# Tuning a minibinder against DsrE

A protein surface that mixes oily and charged side chains poses an awkward problem. Covering the oily parts frees them from water, which is favorable, but covering a charge is costly unless it gets a new partner. The target here, the sulfur reduction protein DsrE from the Asgard group, presented such a surface to a minibinder of 76 residues.

Target sequence: MTKLTVMIFEAPYGREKAYTALRFALTALTDGHEVTVILIQDGVYLAKNKQDPAEYPNTYEYLQMAIEEGLKIIVCGVCCQARGINKDELMDEAVIVGMHEIVDACGKSENTISF

Starting binder sequence: SILRAIRVKLLEFKAMAREMVREGRGPRRTMEEIESIAREFRATLLRMEAEGTGDKQEIKELLSIIFKIFVLLMIV

Predicted complex (target, then binder):
Amino acid sequence: MTKLTVMIFEAPYGREKAYTALRFALTALTDGHEVTVILIQDGVYLAKNKQDPAEYPNTYEYLQMAIEEGLKIIVCGVCCQARGINKDELMDEAVIVGMHEIVDACGKSENTISF
Amino acid sequence: SILRAIRVKLLEFKAMAREMVREGRGPRRTMEEIESIAREFRATLLRMEAEGTGDKQEIKELLSIIFKIFVLLMIV
Repeated sequence: MTKLTVMIFEAPYGREKAYTALRFALTALTDGHEVTVILIQDGVYLAKNKQDPAEYPNTYEYLQMAIEEGLKIIVCGVCCQARGINKDELMDEAVIVGMHEIVDACGKSENTISF
Repeated sequence: SILRAIRVKLLEFKAMAREMVREGRGPRRTMEEIESIAREFRATLLRMEAEGTGDKQEIKELLSIIFKIFVLLMIV
């Protein structure tokens, strides 16, 4: 078991990087690693609540299941403010943080992988 | 019991999904069917959990198996 952080910079749906990042994070979680997902820039959109995409795999549903399995999600507050996203528009389990908390999460992990 | 019946089916689905991952392929119709039935089981288990019906630890274990099945199908 290791501690991993996964940084996601891109929004879901229509761009493959966010989906690939989730495949990586969820596989790591089922392999017994401790996983924290860090949502930055457009990646903050992954944490919006009540997502029901018509054409793409539902990343929101996967995140909900992963949280029940111990996935931790932290979201860049400045990035949300820049996009006009309020806390009530995010899943309850998403913790809004600043850069100090993001650096701390990366520093406590054995590996940080960016998508 | 309903939990026992669900467990038997989920273990079968998990084994099938693990084999599809090992081979790097699986029939699309079969994968979609497994996913559909697993979602129905998940909905039933979540409802039982909310109502306080059935063994809480067994429900948690079955939900974890469903999660593993979804991840396996995701990486086939």

The site lay on target helices and combined nonpolar residues (L22, L26, L29, M65, A66), tyrosines (Y19, Y62), other neutral polar groups (T27, T30, Q64) and charges (R23, E61, E68, E69). The starting binder faced it with R39 and R42 from helix 2, and S64, F67, F70, V71 and M74 from helix 3.

All structures and binding outcomes here were computational predictions, and none was measured in a lab. In each round, a script mutated the running best, and the variant was compared with that design.

Round 1. S64D was expected to hurt binding badly. The serine on binder helix 3 had formed a hydrogen bond with target E69, and with aspartate there, the binder could no longer be placed reliably on the target. Setting one negative charge beside another probably caused repulsion. The starting design remained the running best.

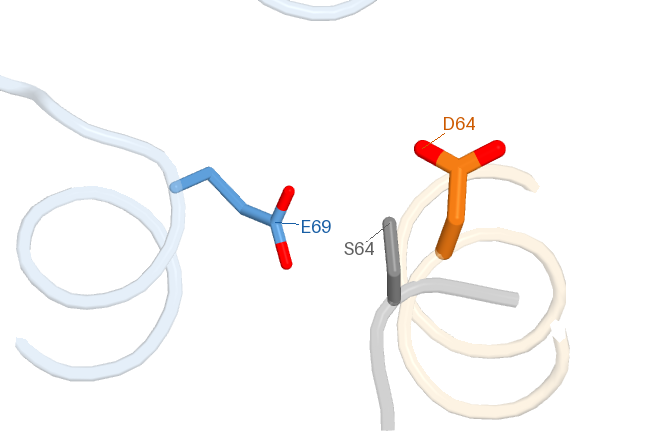
Binder mutation S64D beside target E69, with the old side chain in gray, the new one in orange and the target in blue. Dashes in these pictures mark polar contacts in a single prediction; the discussion ignores those that don't recur across predictions.

Round 2. R39M, on helix 2, was expected to hurt and was dropped. Arginine had made a salt bridge with target E61, whereas the methionine variant gave no trustworthy model of the complex. Methionine is long and flexible but uncharged, so the missing ion pair was the likely cause.

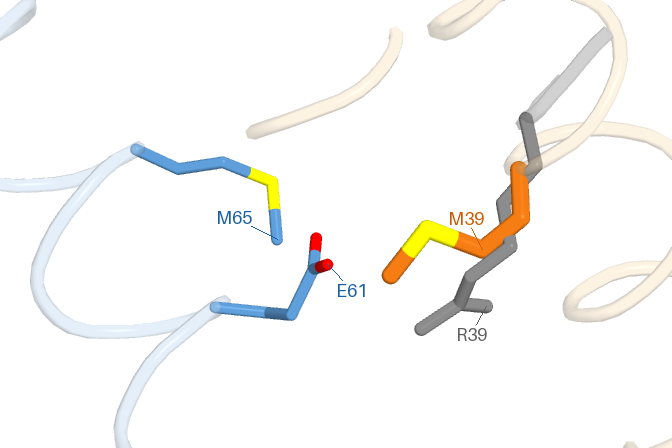
Binder mutation R39M with target E61 and M65.

Round 3. The prediction for L63K was that it would help. Leucine at this helix 3 position had only grazed target E69, while lysine formed a salt bridge with target E68. An oily group with little to do had apparently given way to a charge suited to its acidic surroundings. L63K entered the running best.

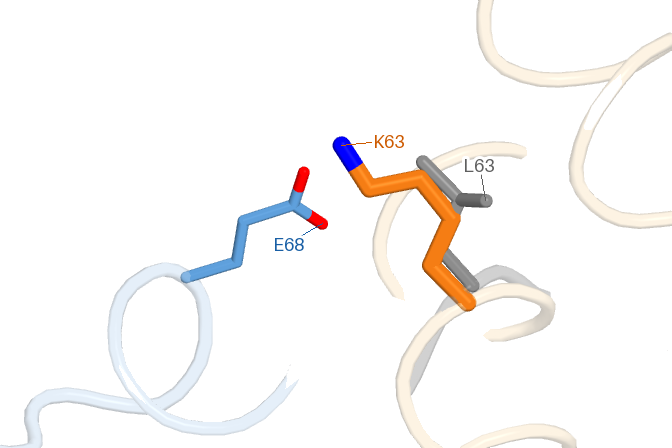
Binder mutation L63K with target E68.

Round 4. M74R was expected to hurt a great deal. Near the end of helix 3, methionine had nestled against target Y19, R23, L26 and Y62, with a backbone hydrogen bond to R23. Arginine left the binding arrangement uncertain, plausibly because it brought a positive charge into a largely nonpolar spot beside the target's own arginine. Methionine stayed.

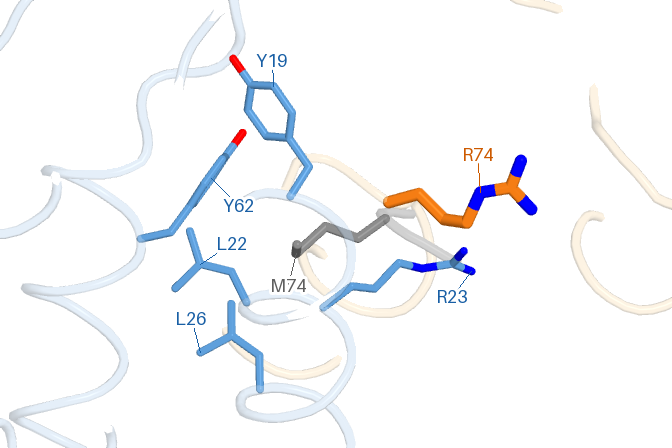
Binder mutation M74R among target Y19, L22, R23, L26 and Y62.

Round 5. Together, R42K+F67N+I75M were expected to hurt severely, and none was kept. Binder R42 had lain against target M65 and paired with E68, while binder I75 had just brushed target R23 and T27. Binder F67 had spread across target L26, L29, T30, M65, A66 and E69. No dependable complex emerged for the variant. Replacing that broad ring with a small polar amide was the most obvious suspect, though the mutations were not tested separately.

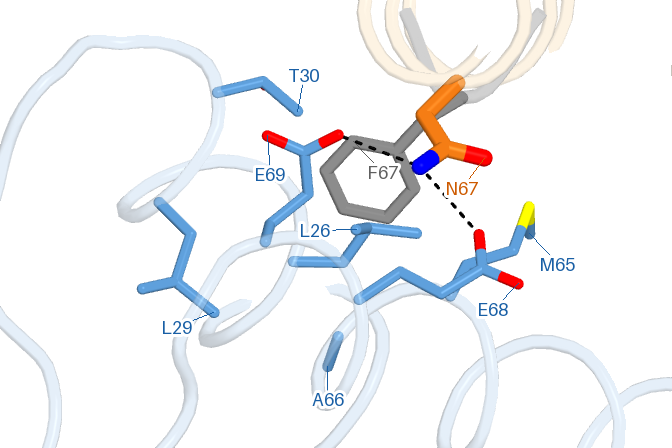
Binder mutation F67N with target L26, L29, T30, M65, A66, E68 and E69.

Round 6. M74W was expected to hurt, so the running best stood. Tryptophan retained methionine's target neighbors Y19, R23, L26 and Y62, reached L22 and made a hydrogen bond to Y19, although the backbone bond to R23 was gone. These contacts did not readily explain the setback. A rigid, bulky ring may have fitted less comfortably than a flexible chain.

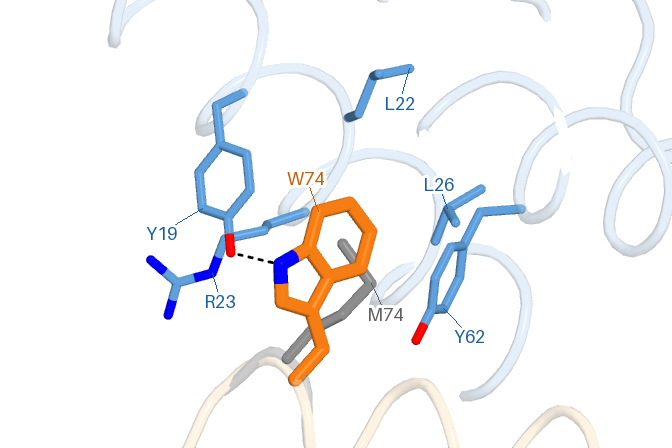
Binder mutation M74W among target Y19, L22, R23, L26 and Y62.

Round 7. S64G was expected to make little difference and was not adopted. Glycine gave up the hydrogen bond to target E69 and kept only a faint contact with it. That bond therefore seemed dispensable, which suggested that the trouble in round 1 came from adding aspartate more than from removing serine.

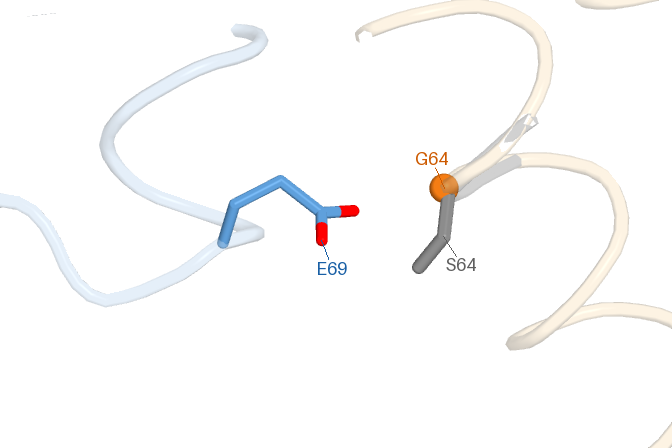
Binder mutation S64G with target E69.

Round 8. E35K, a charge reversal on helix 2, was expected to help. Glutamate had made no lasting contact with the target, and lysine only skimmed target Y62, but binder F70 now also settled against that tyrosine. The benefit may have come from this added packing or from a better charge match to an acidic site. The mutation was carried forward alongside L63K.

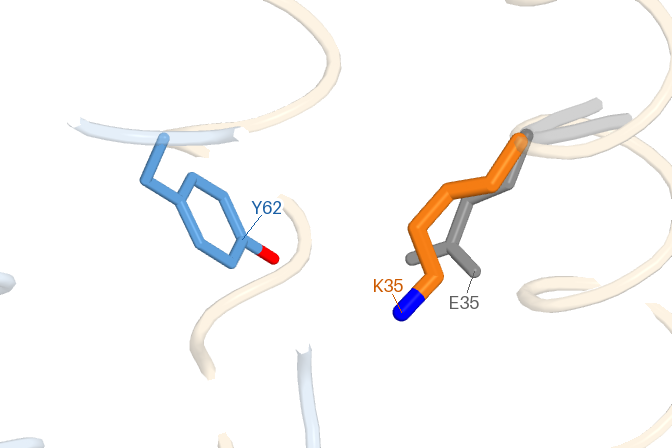
Binder mutation E35K with target Y62.

Round 9. The combination K63F+F67W+V76L was expected to do heavy damage, and it was discarded. It removed the lysine that paired with target E68, enlarged the ring lying over the patch around target L26 and M65, and altered the binder's last residue, which had lightly touched target Y19 and R23. The variant had no convincing position on the target. Lost charge pairing and crowding were both plausible causes, but their shares could not be separated.

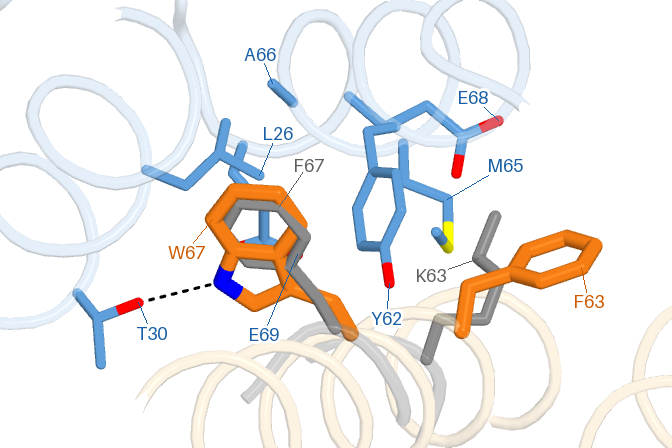
Binder mutations K63F+F67W with target L26, T30, Y62, M65, A66, E68 and E69.

Round 10. I37T+F70M+I75N was expected to help and became the running best. Binder position 37, on helix 2, had no consistent target contact before or after. On helix 3, M70 covered target Y62 and M65 as phenylalanine had. The clearest change was at binder position 75, where isoleucine had scarcely reached target R23, but asparagine rested against it and formed hydrogen bonds with both R23 and T27. Meanwhile, binder M74 lost its backbone bond to target R23. An amide meeting polar partners offered a reasonable explanation, though no variant isolated its contribution.

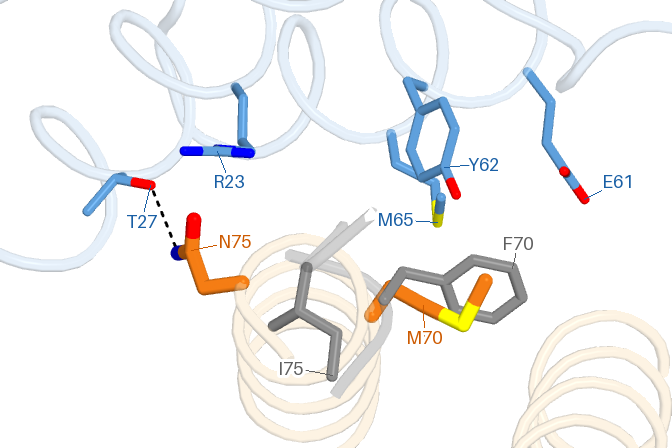
Binder mutations F70M+I75N with target R23, T27, E61, Y62 and M65.

Round 11. R42V+K63S+V71N was expected to hurt greatly and went no further. Binder R42 and K63 had each formed a salt bridge with target E68, and binder V71 had sat against target L26, T27 and T30. With all of them replaced, the complex could not be modelled with confidence. Stripping away the positive charges, putting an amide against a leucine, or both could have been responsible.

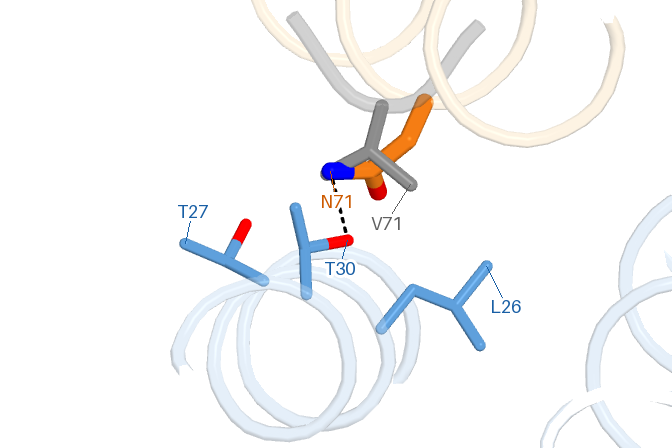
Binder mutation V71N with target L26, T27 and T30.

Round 12. On its own, F67R was expected to hurt sharply. Arginine made salt bridges with target E68 and E69 and still touched M65, but it abandoned the ring's contacts with L26, L29, T30 and A66. Elsewhere, binder S64 lost its hydrogen bond to target E69, binder M70 came away from target Y62, and binder N75 no longer rested against target R23. New ion pairs apparently could not make up for uncovering the nonpolar patch. Phenylalanine was retained.

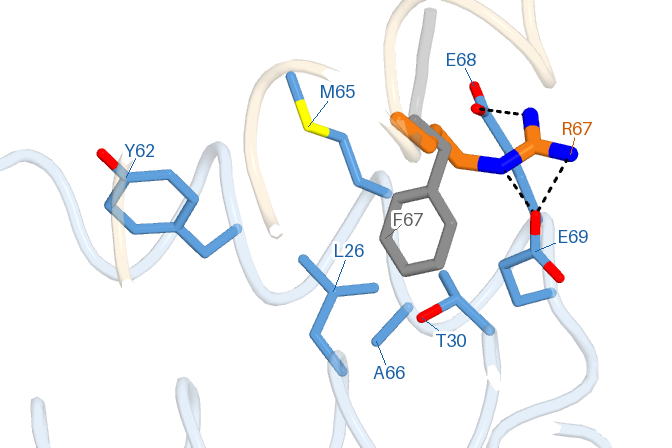
Binder mutation F67R with target L26, T30, Y62, M65, A66, E68 and E69.

Round 13. K68R on binder helix 3 was expected neither to help nor to hurt. Lysine had made glancing contact with target T30, and arginine donated a hydrogen bond to that residue's backbone. Such a bond may gain little when it merely replaces one with water. The running best kept its lysine.

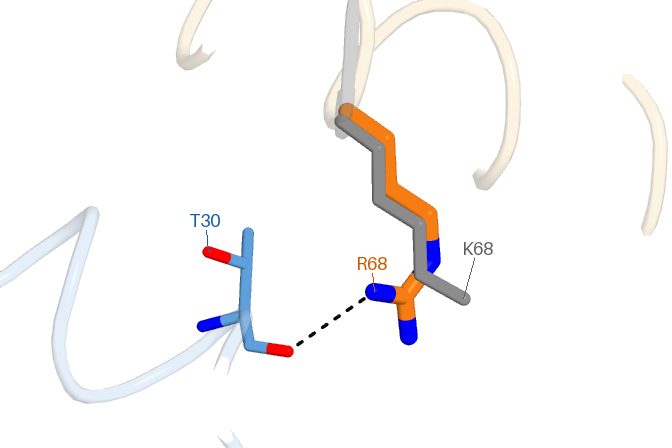
Binder mutation K68R with target T30.

Round 14. With S64R, expected binding stayed about level. Arginine lay along target E69 and replaced serine's hydrogen bond with a salt bridge. Since serine, glycine and arginine all fared similarly while aspartate fared far worse, this position seemed tolerant of size but sensitive to negative charge. Serine remained in place.

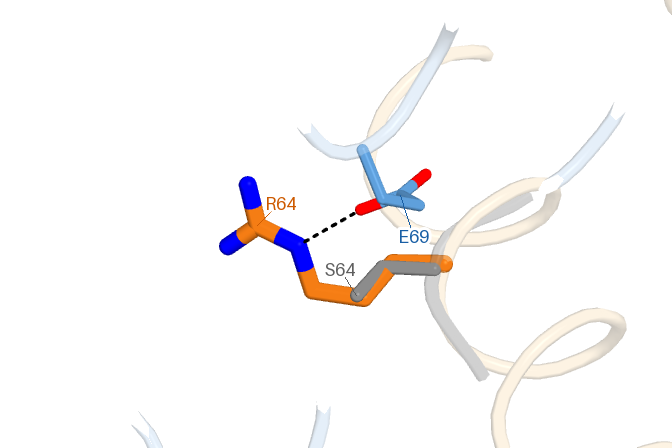
Binder mutation S64R with target E69.

Round 15. P27D was expected to have essentially no effect and was left out. This residue sat in a binder loop, where neither proline nor aspartate made sustained contact with the target. An added negative charge probably mattered little away from the interface.

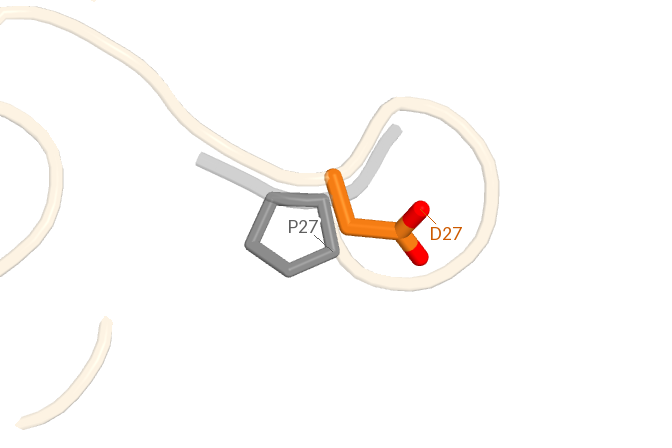
Binder mutation P27D, with no target residue near enough to be drawn.

Round 16. V71L was expected to hurt by a wide margin. Valine on helix 3 had fitted against target L26, T27 and T30, and leucine kept L26 and T30 but lost T27. Binder N75, a helical turn away, also lost its hydrogen bond to target T27 and its packing against target R23. The longer side chain may have propped this end of the helix away from the surface. Valine stayed.

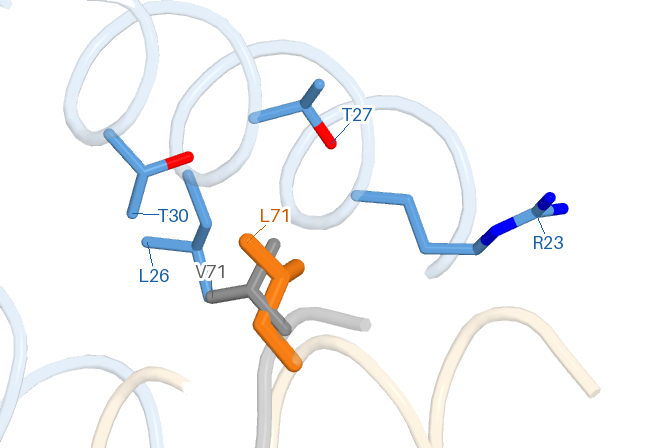
Binder mutation V71L with target R23, L26, T27 and T30.

The best design overall was the one from round 10, carrying E35K+I37T+L63K+F70M+I75N. Its predicted binding was far better than that of the start, and its interface was modelled with confidence.

Final binder sequence: SILRAIRVKLLEFKAMAREMVREGRGPRRTMEEIKSTAREFRATLLRMEAEGTGDKQEIKELKSIIFKIMVLLMNV

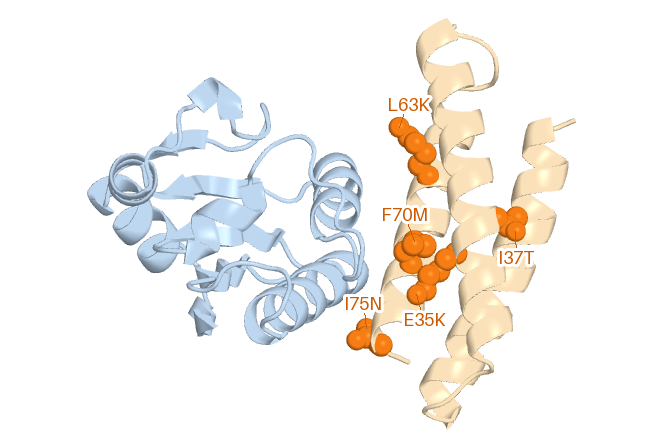
The whole final complex, with the target in pale blue, the binder in pale orange and the side chains that differ from the start as orange spheres.

Against this target, the predictions favored a closely fitted nonpolar face on binder helix 3. F67 covered the patch around target L26, L29, M65 and A66, compact V71 met target L26, T27 and T30, and flexible M74 lay among target Y19, R23 and Y62. At binder position 70, either methionine or phenylalanine could cover target Y62 and M65.

Around that face, they favored positive charges opposite the target's glutamates: binder R39 for target E61, and binder K63, accompanied by R42, for target E68. Lysine was also preferred to glutamate at binder position 35. Binder N75 supplied a polar partner for target R23 and T27, although its support came from a combined mutation.

The changes to avoid on the binder, according to the predictions, were a negative charge at 64, loss of the positive charge at 39, arginine at 67 or 74, and extra bulk at 71 or 74. Added hydrogen bonds and salt bridges did not guarantee better predicted binding, and the favored designs gained them while keeping the nonpolar fit intact.